# Mutating a minibinder against a Bacteroidota PAS domain-containing protein

Target, a PAS domain-containing protein from Bacteroidota: MSHPLLCWDIVLEGRSRREEFSQDLFYLNKFERSSYWKFSPGRTLDNALIWENKTILITNTQQEIVFATKNMIRMNGYLPKEVLGKTPKLFQGPATEPGSRELIRTAIAAIQPFTCTILNYRKDGSLYNCSIEGFPVVNESGKLVHYVAIEEEGNL

Starting binder: NNPIEMSPENEAKFVALLKQLFAAMGDNRELEKKLYQILKTYADKPDEATLAALREYLAEVRAQ

In silico complex, binder last:
């Protein structure tokens, strides 16, 4: 793994971005502390955000977005405040394949992790492939309380 | 069930403290690393404890 200084140069490019990552990191740490995230294989949400520069969304049991990292604007053009309370369906449209939606729906209903690529629409209406790793978060009773999505733009 | 939201007032204080800390730290990697450790340590603490810890750290950074 690279030195911390090199990682700093890769992940954060200016004071404003460093401030954004710090804010998002604090809230992600809160989620990790309050959730059963320990089922994530070999990495943490701060790794995904800082070292991999991925976008992180968290949904409730109604699939409503309750948190999104600030770097989402660079992926799809939406500010987090514009998507809070909405479902990920807001990103989909006519080009989104039904098979991709079915894969995600089936995994969520089964409370299973999933990995897929789904064709989404940016705020400006342009298309992008969204590579998603989805993870369930359960309470002490084993009941689903959230899903965490780790996302990045892929090639069309 | 459980993301802990800060009140708007506490969030404004939090953001302001982060801005002041990054201004004071400059490009000092060790100071930034300690900031991340503080944020991790206080993730399950009340907002007031987090804000107090950040104020104390800001004073420490400025005293260098």
């Amino acid at each position: 793994m690279s030195h911390p200084l090199l990682c700093w140069d890769i992940v954060l490019e200016g004071r404003s971005r460093r401030e954004e990552f710090s804010q998002d990191l604090f809230y992600l740490n809160k989620f990790e502390r309050s959730s059963y995230w320990k089922f994530s294989p070999g990495r943490t949400l701060d790794n995904a955000l800082i070292w991999e520069n991925k976008t992180i969304l968290i949904t409730n049991t109604q699939q409503e977005i309750v948190f999104a990292t600030k770097n989402m604007i660079r992926m799809n053009g939406y500010l987090p405040k514009e998507v809070l309370g909405k479902t990920p369906k807001l990103f989909q449209g006519p080009a989104t394949e039904p098979g991709s939606r079915e894969l995600i729906r089936t995994a969520i209903a089964a409370i299973q992790p999933f990995t897929c690529t789904i064709l989404n629409y940016r705020k400006d209406g342009s298309l992008y492939n969204c590579s998603i790793e989805g993870f369930p978060v359960v309470n002490e009773s084993g009941k689903l309380v959230h899903y965490v999505a780790i996302e990045e733009e892929g090639n069309l | 069930n459980n993301p802990i939201e800060m009140s708007p007032e506490n969030e404004a204080k939090f953001v302001a403290l982060l801005k002041q800390l990054f201004a004071a730290m400059g490009d000092n990697r060790e100071l930034e690393k300690k900031l991340y450790q503080i944020l991790k340590t206080y993730a399950d603490k009340p907002d007031e404890a987090t804000l107090a810890a950040l104020r104390e750290y800001l004073a420490e950074v400025r005293a260098q």

All structures and binding outcomes here were predicted by computer rather than measured.

## Round 1: M6W

Binder M6, in a loop, rested against target F26. Mutation to tryptophan was predicted to be harmless but no improvement, so the starting design remained the incumbent. W6 still met target F26, while binder V15 lost contact with target Q23. The site apparently had room for a larger hydrophobe.

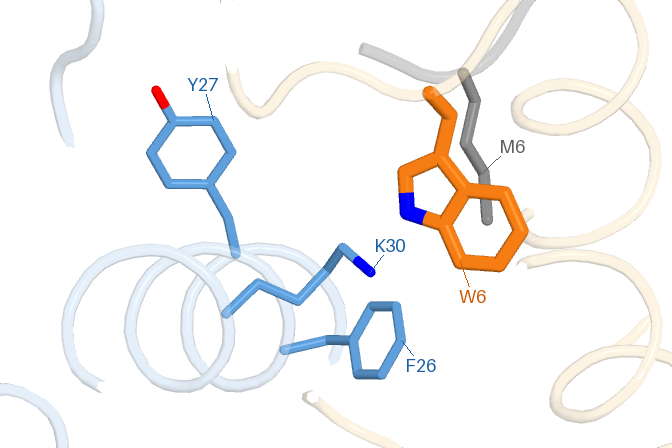
M6W near target F26, Y27 and K30, with the old side chain gray, the new one orange and target residues blue. Throughout, dashed lines are the polar contacts of just the one model drawn; a bond that most other predictions lack is treated as absent in the text.

## Round 2: A43S

The binder's loop residue A43 lay against target N29 and K30. Serine came out level in the prediction and was not kept. It preserved both contacts and hydrogen-bonded to target R33, a gain perhaps offset by the cost of taking its hydroxyl out of water.

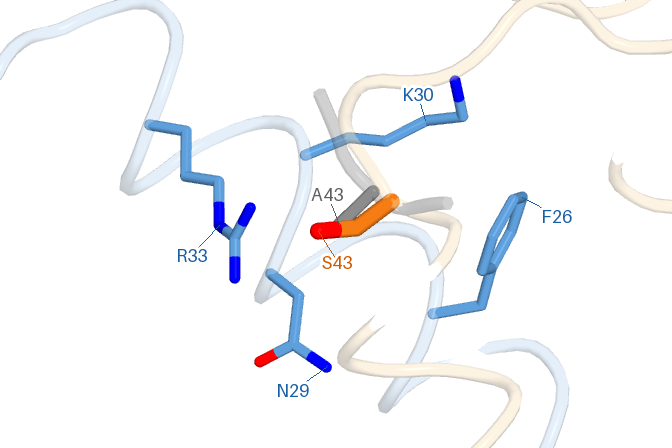
A43S with target F26, N29, K30 and R33.

## Round 3: M6I

Isoleucine replaced binder M6 beside target F26. The calculation disfavored it, and it was dropped. No reliable complex emerged. Since tryptophan had been tolerated, the trouble may have been isoleucine's branching next to the backbone.

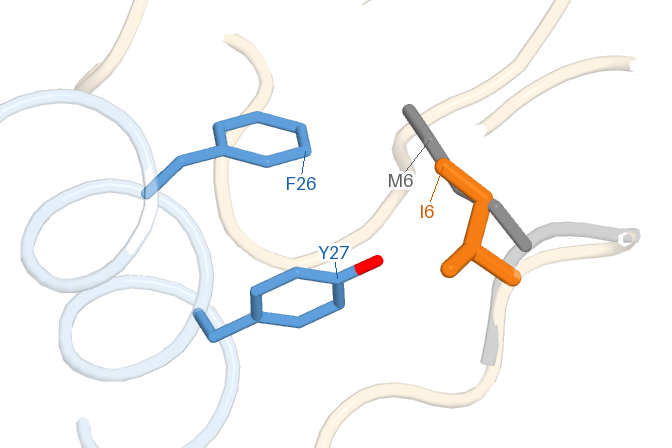
M6I overlaid on the incumbent's pose, with target F26 and Y27.

## Round 4: E32Q

E32, in binder helix 2, formed a salt bridge with target R18. Mutation to glutamine was expected to reduce affinity, so E32 stayed. The variant's placement was uncertain, but glutamine is nearly glutamate's size and uncharged, which suggested that the charge mattered.

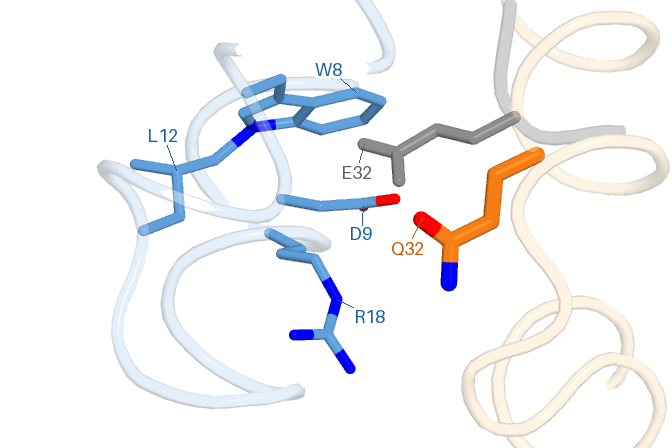
E32Q with target W8, D9, L12 and R18.

## Round 5: T50I

T50, in binder helix 3, touched target F26. Isoleucine came out ahead in the prediction, and this design became the incumbent. Binder I50 kept that contact, although the backbone hydrogen bond from binder G26 to target R18 disappeared. A fully nonpolar side chain probably suited the aromatic ring better than one bearing a hydroxyl.

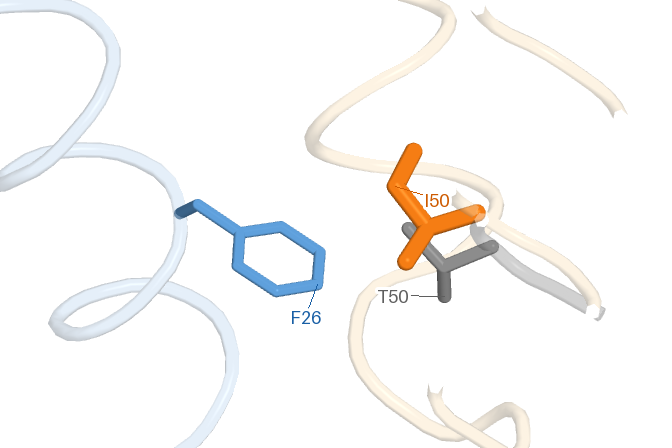
T50I beside target F26.

## Round 6: Y42A

Y42, in binder helix 2, only grazed target F26. Trimming it to alanine was predicted to be very harmful and was rejected. The binder no longer had a dependable docking position. So slight a contact did not explain the loss; the ring may have supported the binder's own fold.

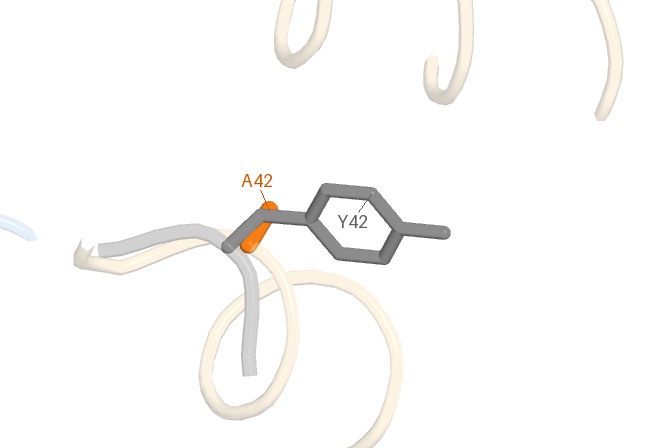
Y42A, with no target residue close enough to draw.

## Round 7: L39T

L39, in binder helix 2, nestled against target S22 and F26. Threonine came out far behind in the prediction and was discarded. The bound arrangement was unresolved. A shorter, partly polar residue probably filled leucine's space poorly, and threonine is also less suited to helices.

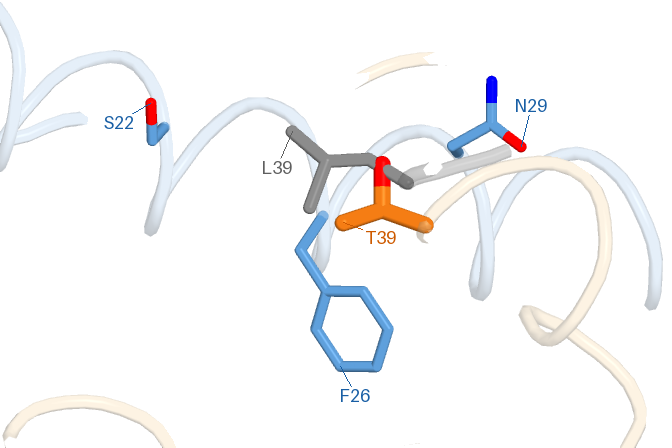
L39T with target S22, F26 and N29.

## Round 8: V15N, G26W, L39H and D44E

In the incumbent, binder V15 touched target Q23, binder G26 brushed target R18, binder L39 met target S22 and F26, and binder D44 formed a salt bridge with target R33. The calculation strongly disfavored the combined mutations, and none was kept. No trustworthy contacts could be read. Losing L39 was a plausible cause, given round 7, but its share could not be separated.

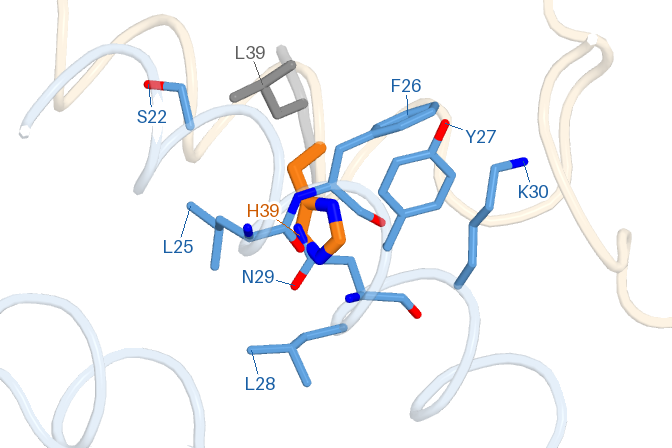
L39H overlaid on the incumbent's pose, with target S22, L25, F26, Y27, L28, N29 and K30.

## Round 9: V15Q, K19S, T41E and E56K

In binder helix 1, V15 contacted target Q23 and K19 formed a salt bridge with target E19. Binder T41, in helix 2, skimmed target R33, while binder E56, in helix 3, had no lasting target contact. Together the mutations were expected to enhance affinity, and all four entered the incumbent.

Binder S19 made a backbone hydrogen bond to target E19 in place of the salt bridge. Binder Q15 lightly touched target E19 and Q23, and binder E41 and K56 stayed peripheral. Elsewhere, binder R29 settled against target V11 and hydrogen-bonded to its backbone, and binder Y36 reached target I10. A small shift in seating may have helped, but no single mutation could be credited.

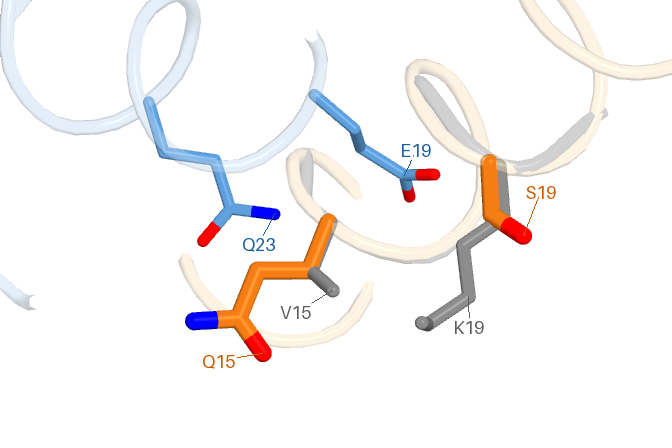
K19S and V15Q with target E19 and Q23, the old binder overlaid on the new pose.

## Round 10: N1Y

N1, at the binder's tip, had no persistent contact with the target. The calculation was indifferent to tyrosine, and the incumbent stood. Y1 found no steady partner either, probably because the terminus was mobile, although binder R29 gained a contact with target R18.

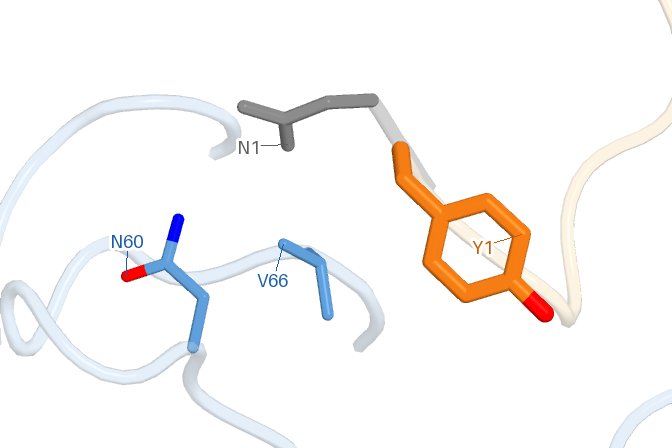
N1Y with target N60 and V66.

## Round 11: E41P

Binder E41 made only glancing contact with target R33. Proline was expected to reduce affinity sharply and was not adopted. The complex could not be modelled with confidence. Both threonine and glutamate had been accommodated here, so proline, which lacks a backbone amide hydrogen, probably disrupted helix 2.

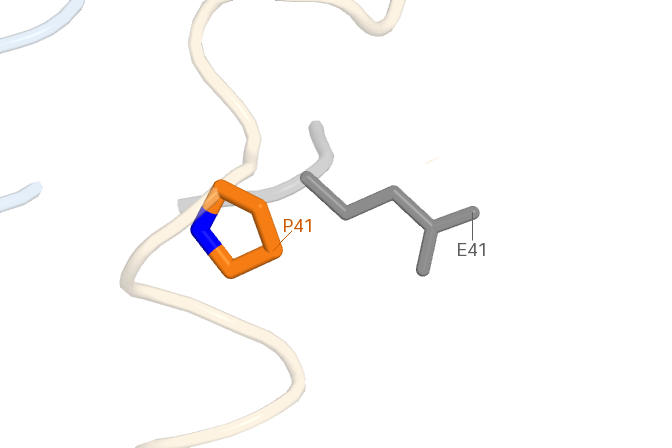
E41P, with no target residue near enough to show.

## Round 12: N2R, F14L, L39I and E41A

Binder F14, in helix 1, pressed against target Q23 and F26, and binder L39 against target S22 and F26. Binder N2 just reached target V66 and F67, as binder E41 did target R33. The set was predicted to be severely harmful, leaving the incumbent unchanged. No convincing binding mode remained. Reshaping two side chains around target F26 may have spoiled the fit, though neither mutation was tested alone.

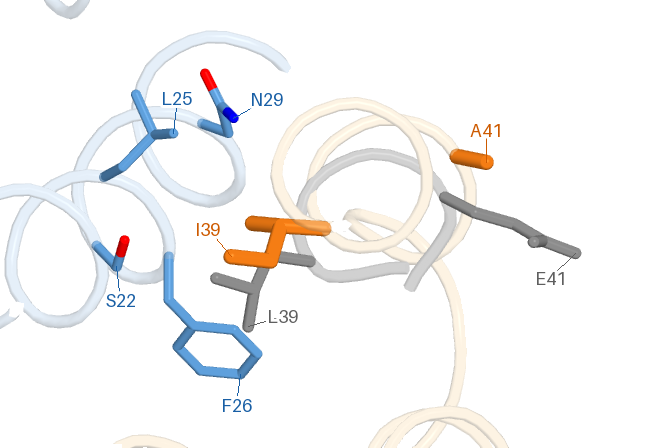
L39I and E41A with target S22, L25, F26 and N29.

## Round 13: L39Q

Glutamine replaced binder L39 against target S22 and F26. It was heavily disfavored by the calculation, and leucine stayed. The variant's position on the target was unclear. Unlike threonine, glutamine sits comfortably in helices, so the two results together pointed to lost hydrophobic packing.

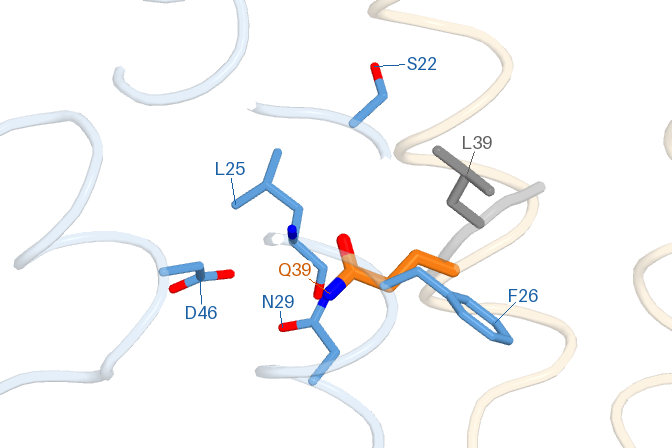
L39Q overlaid on the incumbent's pose, with target S22, L25, F26, N29 and D46.

## Round 14: E5W, S19Y, R29V and K40M

Binder E5 lay on target Y27, while binder S19 and K40 made backbone hydrogen bonds to target E19 and R33, respectively. Binder R29 engaged target V11 but sat near the like-charged target R18. The combination came out far behind in the prediction and was set aside. Without a reliable complex, the cause stayed open; bulkier or greasier side chains may have suited these polar surroundings poorly.

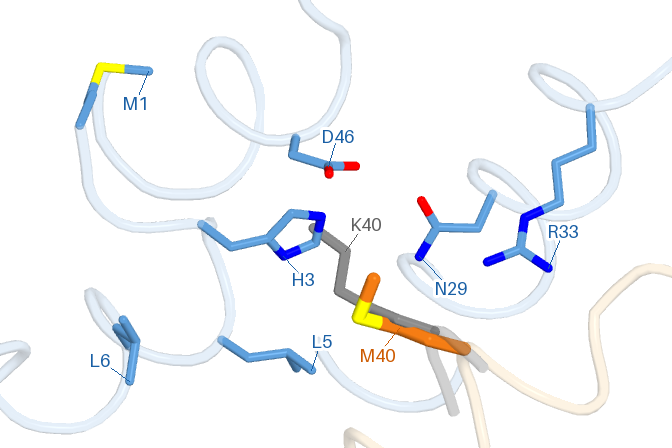
K40M with target M1, H3, L5, L6, N29, R33 and D46.

## Round 15: Y36D

Y36, in binder helix 2, leaned on target I10 and S22. Aspartate was expected to reduce affinity greatly and was rejected. Its contacts could not be assigned. Exchanging a broad ring for a short, charged group probably left nonpolar target surface uncovered.

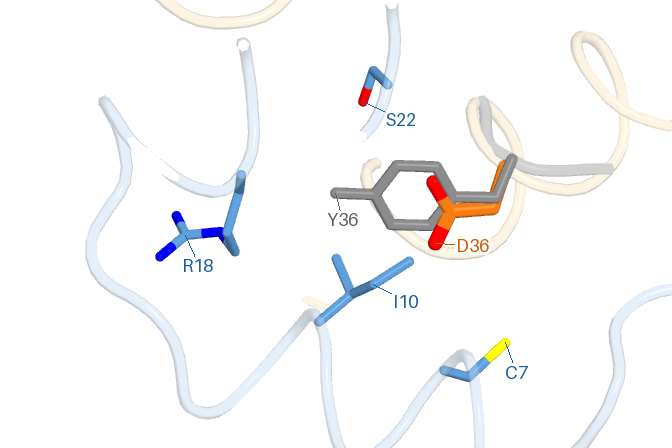
Y36D overlaid on the incumbent's pose, with target C7, I10, R18 and S22.

## Round 16: N2L

The binder's loop residue N2 brushed target V66 and F67. Leucine was predicted to be neutral and was not carried forward. L2 rested on target V66, and binder A43 gained a backbone hydrogen bond to target K30. However, binder R29 released target V11 and binder Y36 left target I10, so gains and losses may have cancelled.

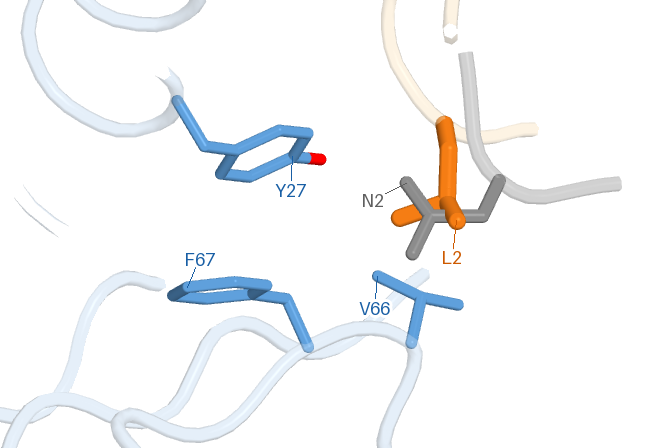
N2L with target Y27, V66 and F67.

## Round 17: A49E

A49, in binder helix 3, had no consistent target contact. Glutamate was strongly favored by the calculation and joined the incumbent.

E49 also lacked a steady partner. Elsewhere, binder Q15 gained a hydrogen bond to target Q23, binder Y36 met target I50, and binder K40 met target L25. Binder L18 lost target Q23, and binder R29 lost target V11. These shifts did not clearly explain so large a gain. Longer-range attraction to target K30 and R33 was one possibility.

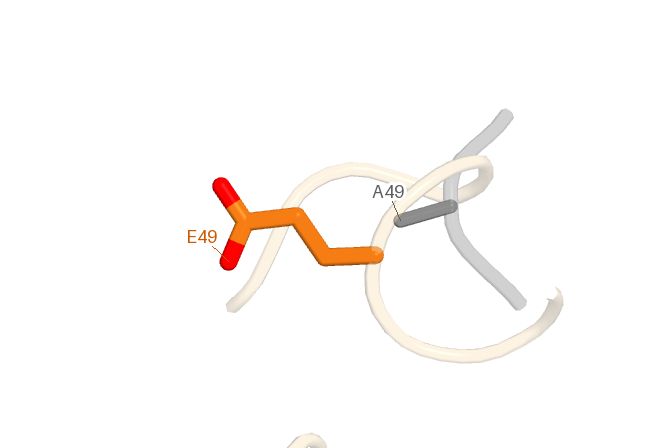
A49E, with no target residue within drawing range.

## The final design and what the predictions favored

The best design carried V15Q, K19S, T41E, A49E, T50I and E56K, and came out far ahead of the start in the prediction, with a confidently modelled interface.

Final binder: NNPIEMSPENEAKFQALLSQLFAAMGDNRELEKKLYQILKEYADKPDEEILAALRKYLAEVRAQ

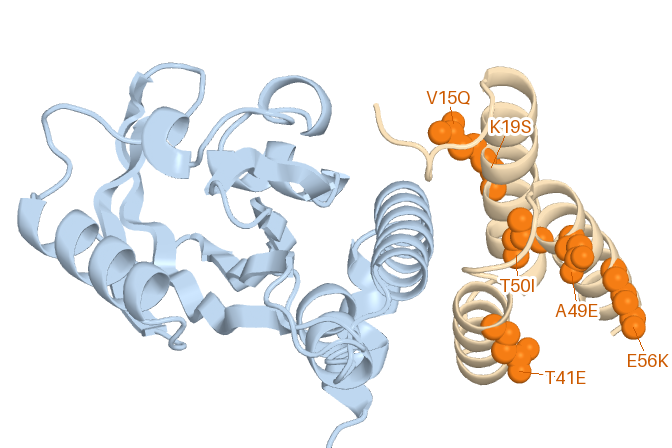
The final complex, with the target pale blue, the binder pale orange and side chains that differ from the start as orange spheres.

The predictions favored a hydrophobic cluster around target F26, built from binder M6, F14, L39 and I50. Position 39 did best with leucine, position 50 preferred isoleucine to threonine, and position 6 accepted methionine or tryptophan. Tyrosine was favored at binder position 36, against target L25 and I50, and at position 42 despite its slight contact. Binder F22, never mutated, covered target R15, R18, E19 and S22.

Around this core, the favored design paired binder E32 with target R18, binder D44 with target R33, and binder K40 with target D46; only the first salt bridge was tested alone. Glutamate at binder position 49 was also favored without a steady contact.

The predictions argued against polar replacements for binder L39, isoleucine at position 6, neutralizing E32, removing the rings of Y36 or Y42, and proline within helix 2.